Edits to an antibody Fv modelled against CsgC

The target was the curli assembly protein CsgC. The site comprised several β-strands, adjoining loops and the C-terminal tail. All structures and effects described here were predicted by a model, not measured, and real binding may differ.

Target sequence: MHTLLLLAALSNQITFTTTQQGDIYTVIPQVTLNEPCVCQVQILSVRDGVGGQSHTQQKQTLSLPANQPIELSRLSVNISSEDSVKIIVTVSDGQSLHLSQQWPPSAQ

Starting Fv: VH: QVQLVQSGAEVKKPGASVKVSCKASGYIFILYYINWVRQAPGQGLEWMGDIDPGSGVTQYDKKFQGRVTMTRDTSISTAYMELSRLRSDDTAVYYCARSRNFGPGDRSMDVWGQGTTVTVSS VL: DIQMTQSPSFLSASVGDRVTITCRASQGISNNLAWYQQKPEKAPKRLIYAADKLSSGVPSRFSGSGSGTEFTLTISSLQPEDFATYYCQQYNSNPLTFGQGTKLEIK

This is the structural model for those sequences.
């Protein structure tokens, strides 16, 4: 039986690297593709907290190489005990490739 | 302002299914988990599972695995819990409750629905 | 699964008394603990989260303390409206679990 790591290495995916200093989080979405892509990348950030609600969207077309993780953005966010935040990343070529992932990941 | 409003009371026979709805308002629905918690008459609180409305991913307590299905419709900010093959000991008040997805208190439940009484009688 | 045991199960006290309810976890849960108040025929209301943080709108006579496996809820000066059942709840790991409850009656 193959491990889950071998299966993950064979698939297109969006992953996140996260670091934290106090309430400040650095979130780095990355994409790994089987084939090169001129893709539309969308990053949606949604926040609800004491200071109110906010919604931001970044959208750009990137030329993405295959077979290595590619950093899509570096997001620095302050998340206090009163805040809820979600970052949603999509990568699409307008054809058959459509990837979507959220940060924080769903609890498991 | 922040509010969870549940569907009305249900009376069911053993072997039937029940589906309870939980409509959210006053906050961004996809940012908070929706938990389902039940309370049998005179008893304590029992967590059944939760759903992340953003992804649709669910987690169930093993007691209910195979009998419970939690879903949501983000277009109307509504979560659902369906419990099948009902038994008399499923008679309880069923609550939906939201929890934060991040930070301190991230799985504690800060807002609760009013509860839905489900009675299973032969 | 993490079992949560509350003590006492039943408590009777007078208005103005200082009341303490304890909650023990079967294994370490850090500060991942909440306290709820439930009045008859009503949904639970969160009082405390992260072991010691007061929820918005909750009177300051309520406080929480503890970490690891031992936790307390304190009501510094009991009021008539504090008649209720109190539950602790851990959220360190799934399944989320509640204590069996402490019924507080006011003399």
């Amino acid at each position: 039986m193959h491990t889950l790591l071998l299966l993950a290495a064979l698939s297109n995916q969006i992953t996140f690297t996260t670091t934290q200093q106090g309430d400040i989080y650095t979130v780095i979405p990355q994409v790994t593709l089987n084939e090169p892509c001129v893709c539309q990348v969308q990053i949606l950030s949604v926040r609800d907290g004491v200071g109110g609600q906010s919604h931001t969207q970044q959208k750009q077309t990137l030329s993405l190489p295959a077979n290595q993780p590619i950093e899509l953005s570096r997001l620095s966010v302050n998340i206090s005990s009163e805040d809820s935040v979600k970052i949603i990343v999509t990568v699409s070529d307008g054809q058959s490739l459509h990837l979507s992932q959220q940060w924080p990941p769903s609890a498991q | 302002q922040v509010q969870l409003v549940q569907s009305g009371a249900e009376v069911k026979k053993p072997g039937a299914s029940v589906k309870v709805s939980c409509k959210a308002s006053g906050y961004i629905f996809i940012l908070y988990y929706i938990n389902w918690v039940r309370q049998a008459p005179g008893q304590g609180l029992e967590w059944m599972g939760d759903i992340d409305p953003g992804s649709g991913v669910t987690q169930y307590d093993k007691k209910f695995q195979g009998r419970v299905t939690m879903t949501r419709d983000t277009s109307i900010s509504t979560a659902y819990m369906e419990l099948s093959r009902l038994r008399s000991d499923d008679t309880a008040v069923y609550y939906c409750a939201r929890s934060r997805n991040f930070g301190p208190g991230d799985r504690s439940m800060d807002v609760w629905g009013q509860g839905t009484t489900v009675t299973v009688s032969s | 699964d993490i079992q949560m045991t509350q003590s006492p199960s039943f408590l009777s006290a007078s208005v103005g008394d200082r009341v303490t309810i304890t909650c023990r976890a079967s294994q370490g849960i850090s500060n991942n603990l909440a306290w709820y108040q439930q009045k008859p025929e009503k949904a639970p209301k969160r009082l405390i989260y992260a072991a010691d943080k007061l929820s918005s709108g909750v009177p300051s006579r309520f406080s929480g303390s503890g970490s690891g496996t031992e936790f307390t809820l304190t009501i510094s000066s009991l009021q008539p409206e504090d008649f209720a059942t109190y539950y602790c709840q851990q959220y360190n790991s799934n399944p989320l679990t509640f204590g069996q409850g402490t019924k507080l009656e006011i003399k």

Numbering is sequential along each chain. Binder residues are marked HC (heavy chain) or LC (light chain), and unmarked residues belong to the target. Each mutant was made from and compared with the reference, the best design up to that point.

HC L31N + HC N101V replaced a CDR-H1 leucine lying against V46, R47, D48 and S84 to K86, and a CDR-H3 asparagine hydrogen-bonded to the V85 backbone. Were these edits adopted, the target was predicted to be held more weakly. HC N31 formed hydrogen bonds with the V46 backbone and S84, and HC V101 met target P104. The new bonds probably did not repay the leucine's broad packing, although either edit could have been responsible.

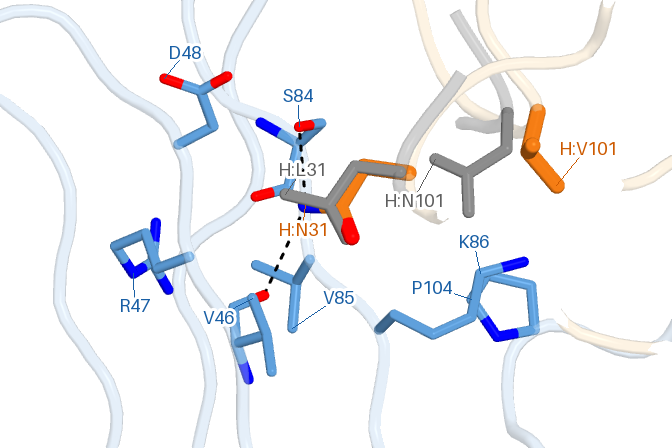
HC L31N + HC N101V near V46, S84 and V85, with old side chains gray, new ones orange and target residues blue. In every panel, a dashed line is a polar contact in that particular model; only those that persist from model to model count as bonds in the text.

HC N101R + HC F102V changed the same asparagine and a phenylalanine resting on target Y25, I79, W103 and P104. The predicted effect on binding was a large reduction. The model could not place this mutant reliably, so no contacts explained the result.

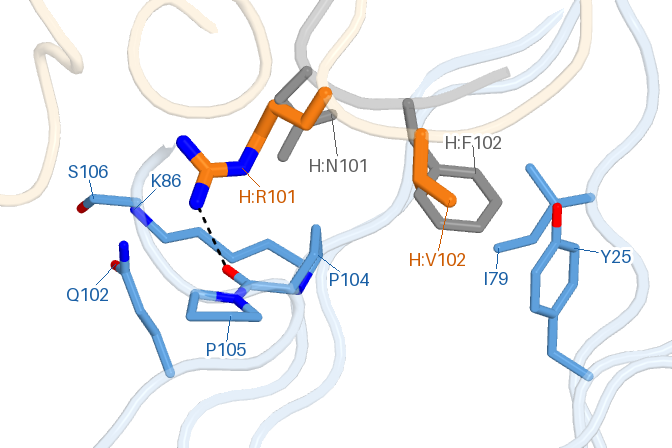
HC N101R + HC F102V with target Y25, I79, K86 and P104.

HC Y33D + HC R100G replaced a tyrosine that covered A107 and bonded to its backbone, and an arginine bonded to the S81 and D83 backbones. The mutant was annotated as a far poorer predicted binder. HC D33 only grazed A107, and HC G100 made no lasting contact, suggesting that anchors on both the tail and the loop had been lost.

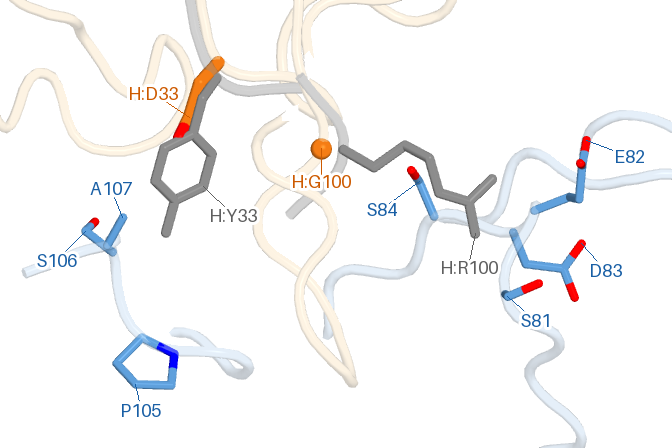
HC Y33D + HC R100G with S81, D83 and A107.

HC G54L + LC N94F changed a CDR-H2 glycine that scarcely reached K86 and Q102, and a CDR-L3 asparagine without a stable partner. With these edits adopted, the target was expected to be held more tightly, and the mutant became the reference. HC L54 lay against K86, I88 and Q102, LC F94 reached A107, and the HC L31 backbone gained a bond to S84. Both edits plausibly filled unused space with nonpolar surface.

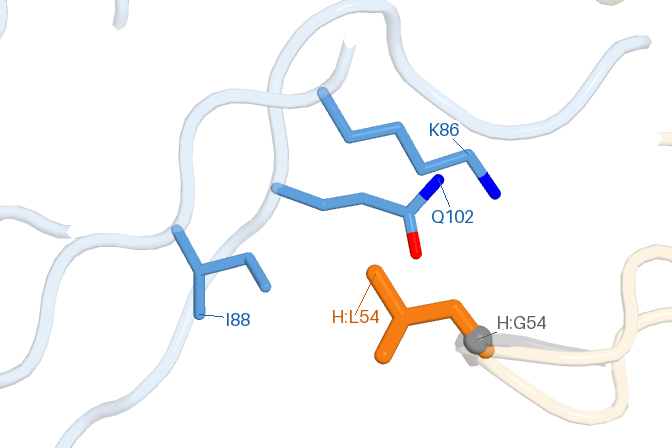
HC G54L beside K86, I88 and Q102.

HC I28M + HC F102I altered a CDR-H1 isoleucine touching V46, D48 and Q53, and the phenylalanine on the Y25 and W103 patch. Judged against the reference, the computed effect on binding was an improvement, and both edits were carried forward. The new residues kept their predecessors' partners, while HC P104 gained S80 and LC Y49 bonded to S81. A subtle resettling of the interface may have helped.

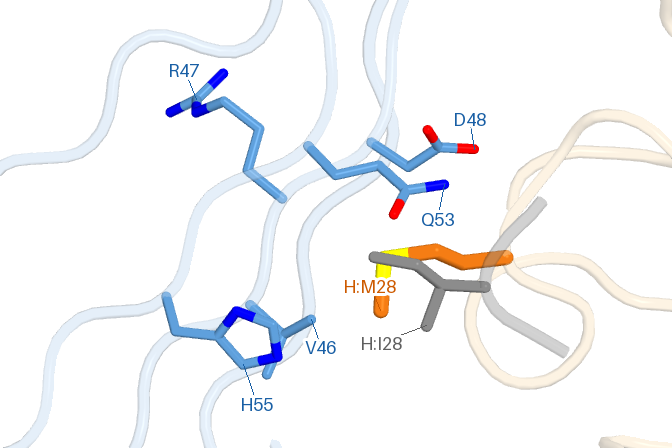
HC I28M beside V46, D48 and Q53.

HC V57I enlarged a CDR-H2 valine that rested on S106. Were it adopted, the target was predicted to be held about equally tightly, so the reference stood. HC I57 kept S106 and also reached Q108, but touching this terminal residue apparently added little.

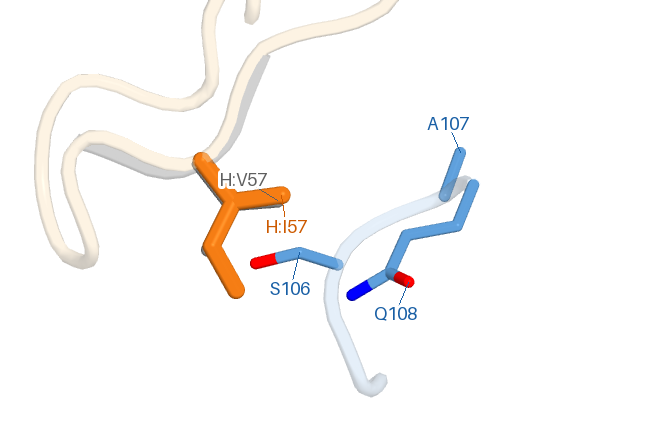
HC V57I beside S106, A107 and Q108.

HC L54W replaced the leucine lying against K86, I88 and Q102. The modelled effect on binding was a large reduction. The tryptophan kept K86 and I88 but lost Q102, and the backbone bond from HC I30 to K86 disappeared. The indole was probably too bulky to fit without disturbing CDR-H1.

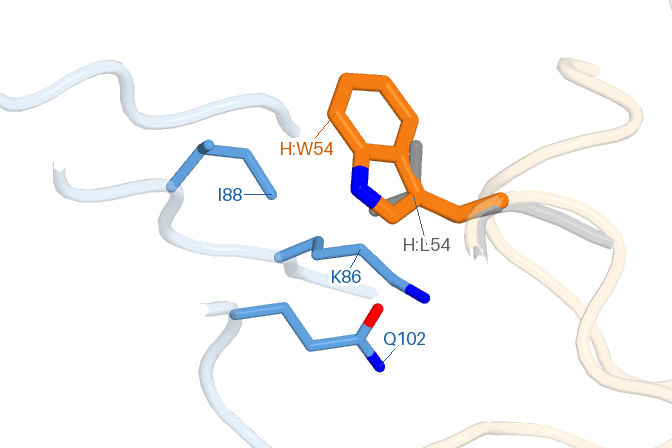
HC L54W beside K86, I88 and Q102.

HC L54Y + HC V57H changed that leucine together with the valine on S106. The prediction marked this mutant as binding far worse. No dependable arrangement of the complex emerged. Crowding by a ring at HC 54 would agree with the tryptophan result, but the histidine's share was unknown.

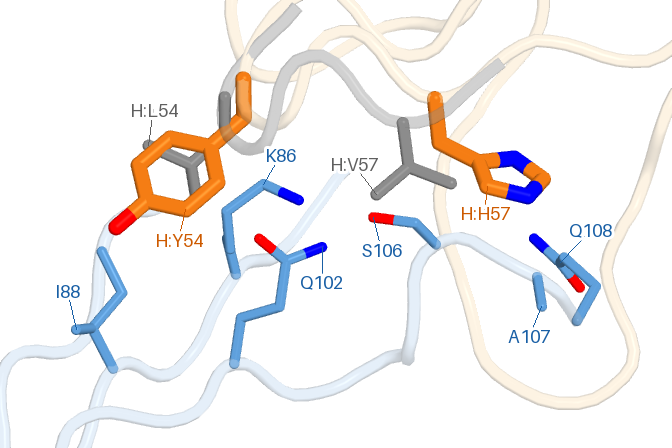
HC L54Y + HC V57H with K86, I88, Q102 and S106.

HC N101P replaced an asparagine that by then lay against target P104, without its initial bond to V85. With this edit adopted, the target was expected to be held more tightly, and the mutant became the reference. The proline touched the same residue, so contacts did not explain the gain. It may have stiffened CDR-H3 in a suitable shape.

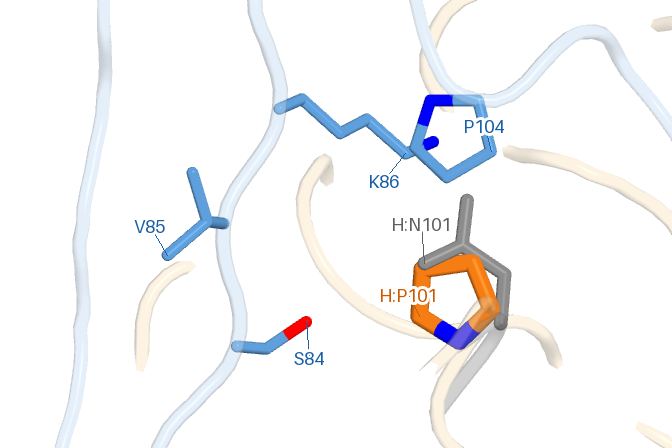
HC N101P beside target V85, K86 and P104.

HC V57Y + HC I102F changed the valine on S106 and reverted the isoleucine touching target Y25, W103 and P104. Relative to the reference, the predicted effect on binding was a reduction. HC F102 kept those partners, whereas HC Y57 extended to A107, which HC Y33 and LC F94 both lost. The new tyrosine seemed to disturb their hold on the tail, though the reversion may also have contributed.

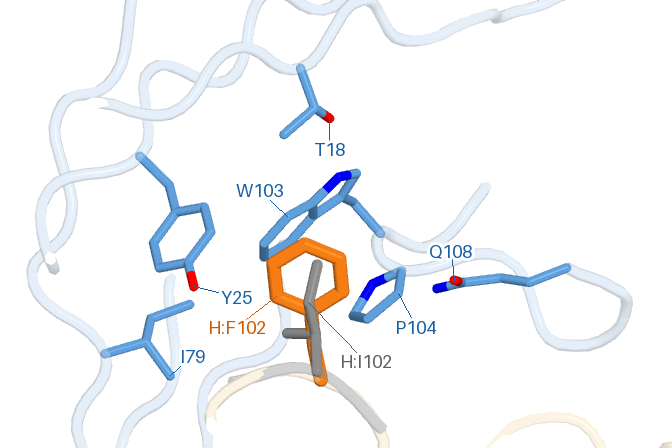
HC I102F beside target Y25, W103 and P104.

HC I30E + HC Y32H replaced an isoleucine whose backbone bonded to K86, and a tyrosine resting on S84. The computed annotation was much weaker binding. HC E30 kept the backbone bond and HC H32 bonded to S84, but HC L31 lost its bond to S84 and HC L54 left Q102. Reduced packing, or added negative charge near D48 and D83, were possible causes.

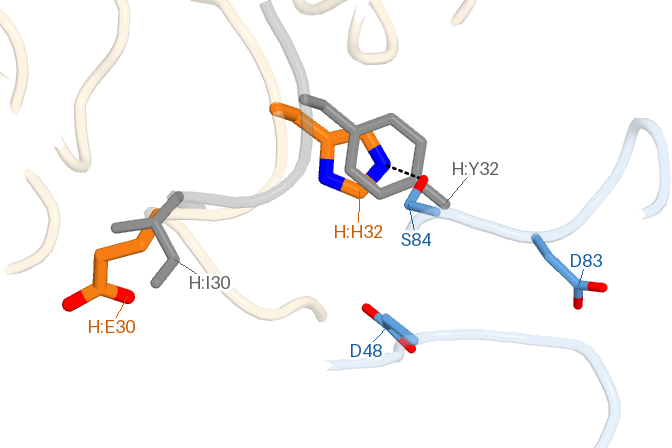
HC I30E + HC Y32H with D48, D83 and S84.

HC P104S + HC R107I changed a CDR-H3 proline lying on S80 and S81, and an arginine that just brushed A107. Had the pair been adopted, the predicted hold on the target would have been weaker. The HC S104 backbone bonded to Y25, HC I107 found no consistent partner, and HC I102 left its hydrophobic patch for A107. This suggested an unfavorable rearrangement of CDR-H3.

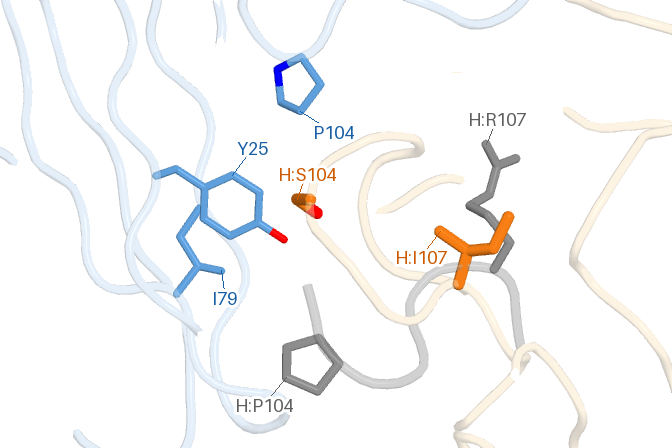
HC P104S + HC R107I near target Y25, I79 and P104, with the old binder laid onto the new pose.

HC Q59Y + HC P104Y replaced a glutamine touching A107 and the same proline. The expected effect on binding was a large reduction. HC Y59 hardly reached Q108. HC Y104 bonded to S84 and the V85 backbone and occupied the hydrophobic patch, where HC I102 lost Y25 and W103. Its extensive contacts apparently came at the expense of a better existing fit.

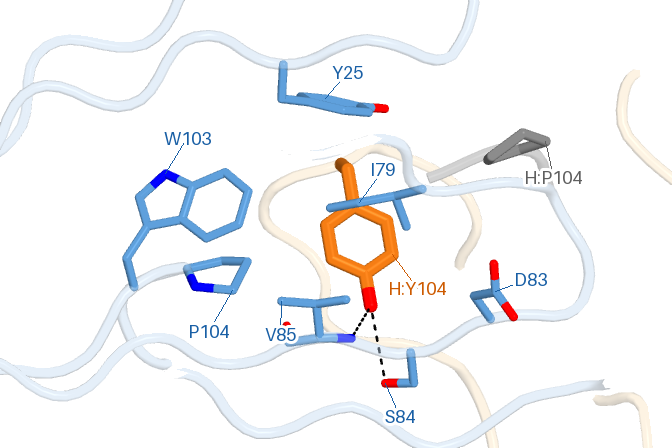
HC P104Y near Y25, I79, S84 and W103, with the old binder superimposed on the new pose.

HC M28T + HC P101N changed the methionine on V46, D48 and Q53 and reverted the proline touching target P104. The mutant was annotated as about unchanged in predicted binding and was not retained. HC T28 formed hydrogen bonds with D48 and Q53, HC N101 touched target K86 and P104, and LC Y49 lost S81. The threonine's bonds may have offset the proline's removal.

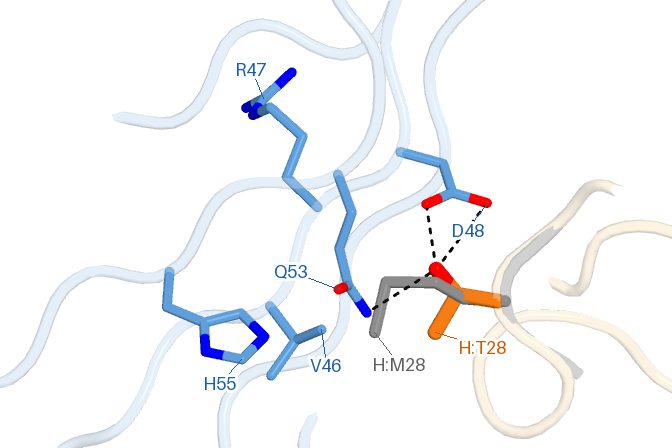
HC M28T beside V46, D48 and Q53.

HC R100N shortened the arginine that lay across S81 and bonded to the S80 and D83 backbones. Were it adopted, the target was predicted to be held far more weakly. The asparagine bonded to S84 and the E82 and D83 backbones, but HC P104 lost S80 and S81, and LC Y49 lost its bond to S81. Arginine's reach probably held this target loop against both chains.

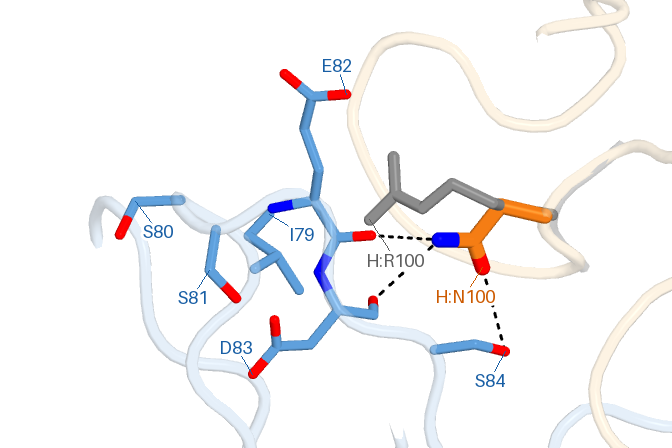
HC R100N beside S80, S81, D83 and S84.

The best design carried HC I28M + HC G54L + HC N101P + HC F102I + LC N94F. It was predicted to bind far better than the starting Fv, and its interface was modelled with confidence.

Final Fv: VH: QVQLVQSGAEVKKPGASVKVSCKASGYMFILYYINWVRQAPGQGLEWMGDIDPLSGVTQYDKKFQGRVTMTRDTSISTAYMELSRLRSDDTAVYYCARSRPIGPGDRSMDVWGQGTTVTVSS VL: DIQMTQSPSFLSASVGDRVTITCRASQGISNNLAWYQQKPEKAPKRLIYAADKLSSGVPSRFSGSGSGTEFTLTISSLQPEDFATYYCQQYNSFPLTFGQGTKLEIK

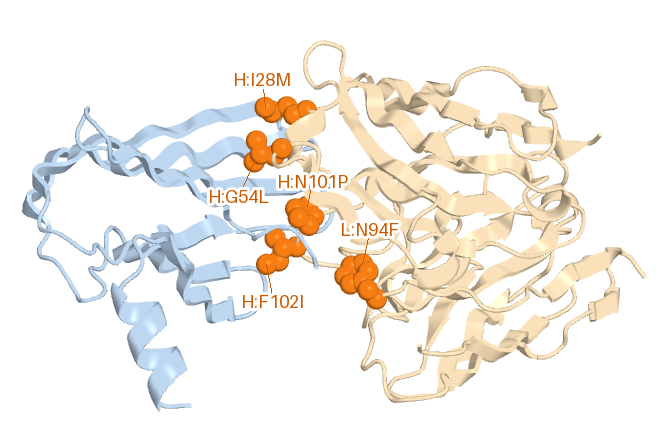
The final complex, with the target pale blue, the binder pale orange and side chains that differ from the start as orange spheres.

Overall, the predictions favored moderately sized nonpolar side chains on the target's strands: HC L31 across V46 to D48, HC L54 on K86, I88 and Q102, and HC I102 on Y25 and W103. Of these, only HC 54 was varied alone. HC 28 appeared to accept methionine or a hydrogen-bonding threonine. The loop from S80 was best served by the long HC R100 and by HC P104, with HC P101 probably shaping CDR-H3 and HC Y32 covering S84. The tail suited aromatic HC Y33 and LC F94 at A107, with valine or isoleucine at HC 57. HC D52, never edited, supplied a salt bridge to K86.

The predictions disfavored aromatic rings at HC 54 and shorter residues at HC 100. On the evidence of paired edits, they also disfavored rings at HC 57, polar replacements across HC 30 to 33, and loss of HC P104. Extra hydrogen bonds generally did not improve predicted binding when they displaced established packing.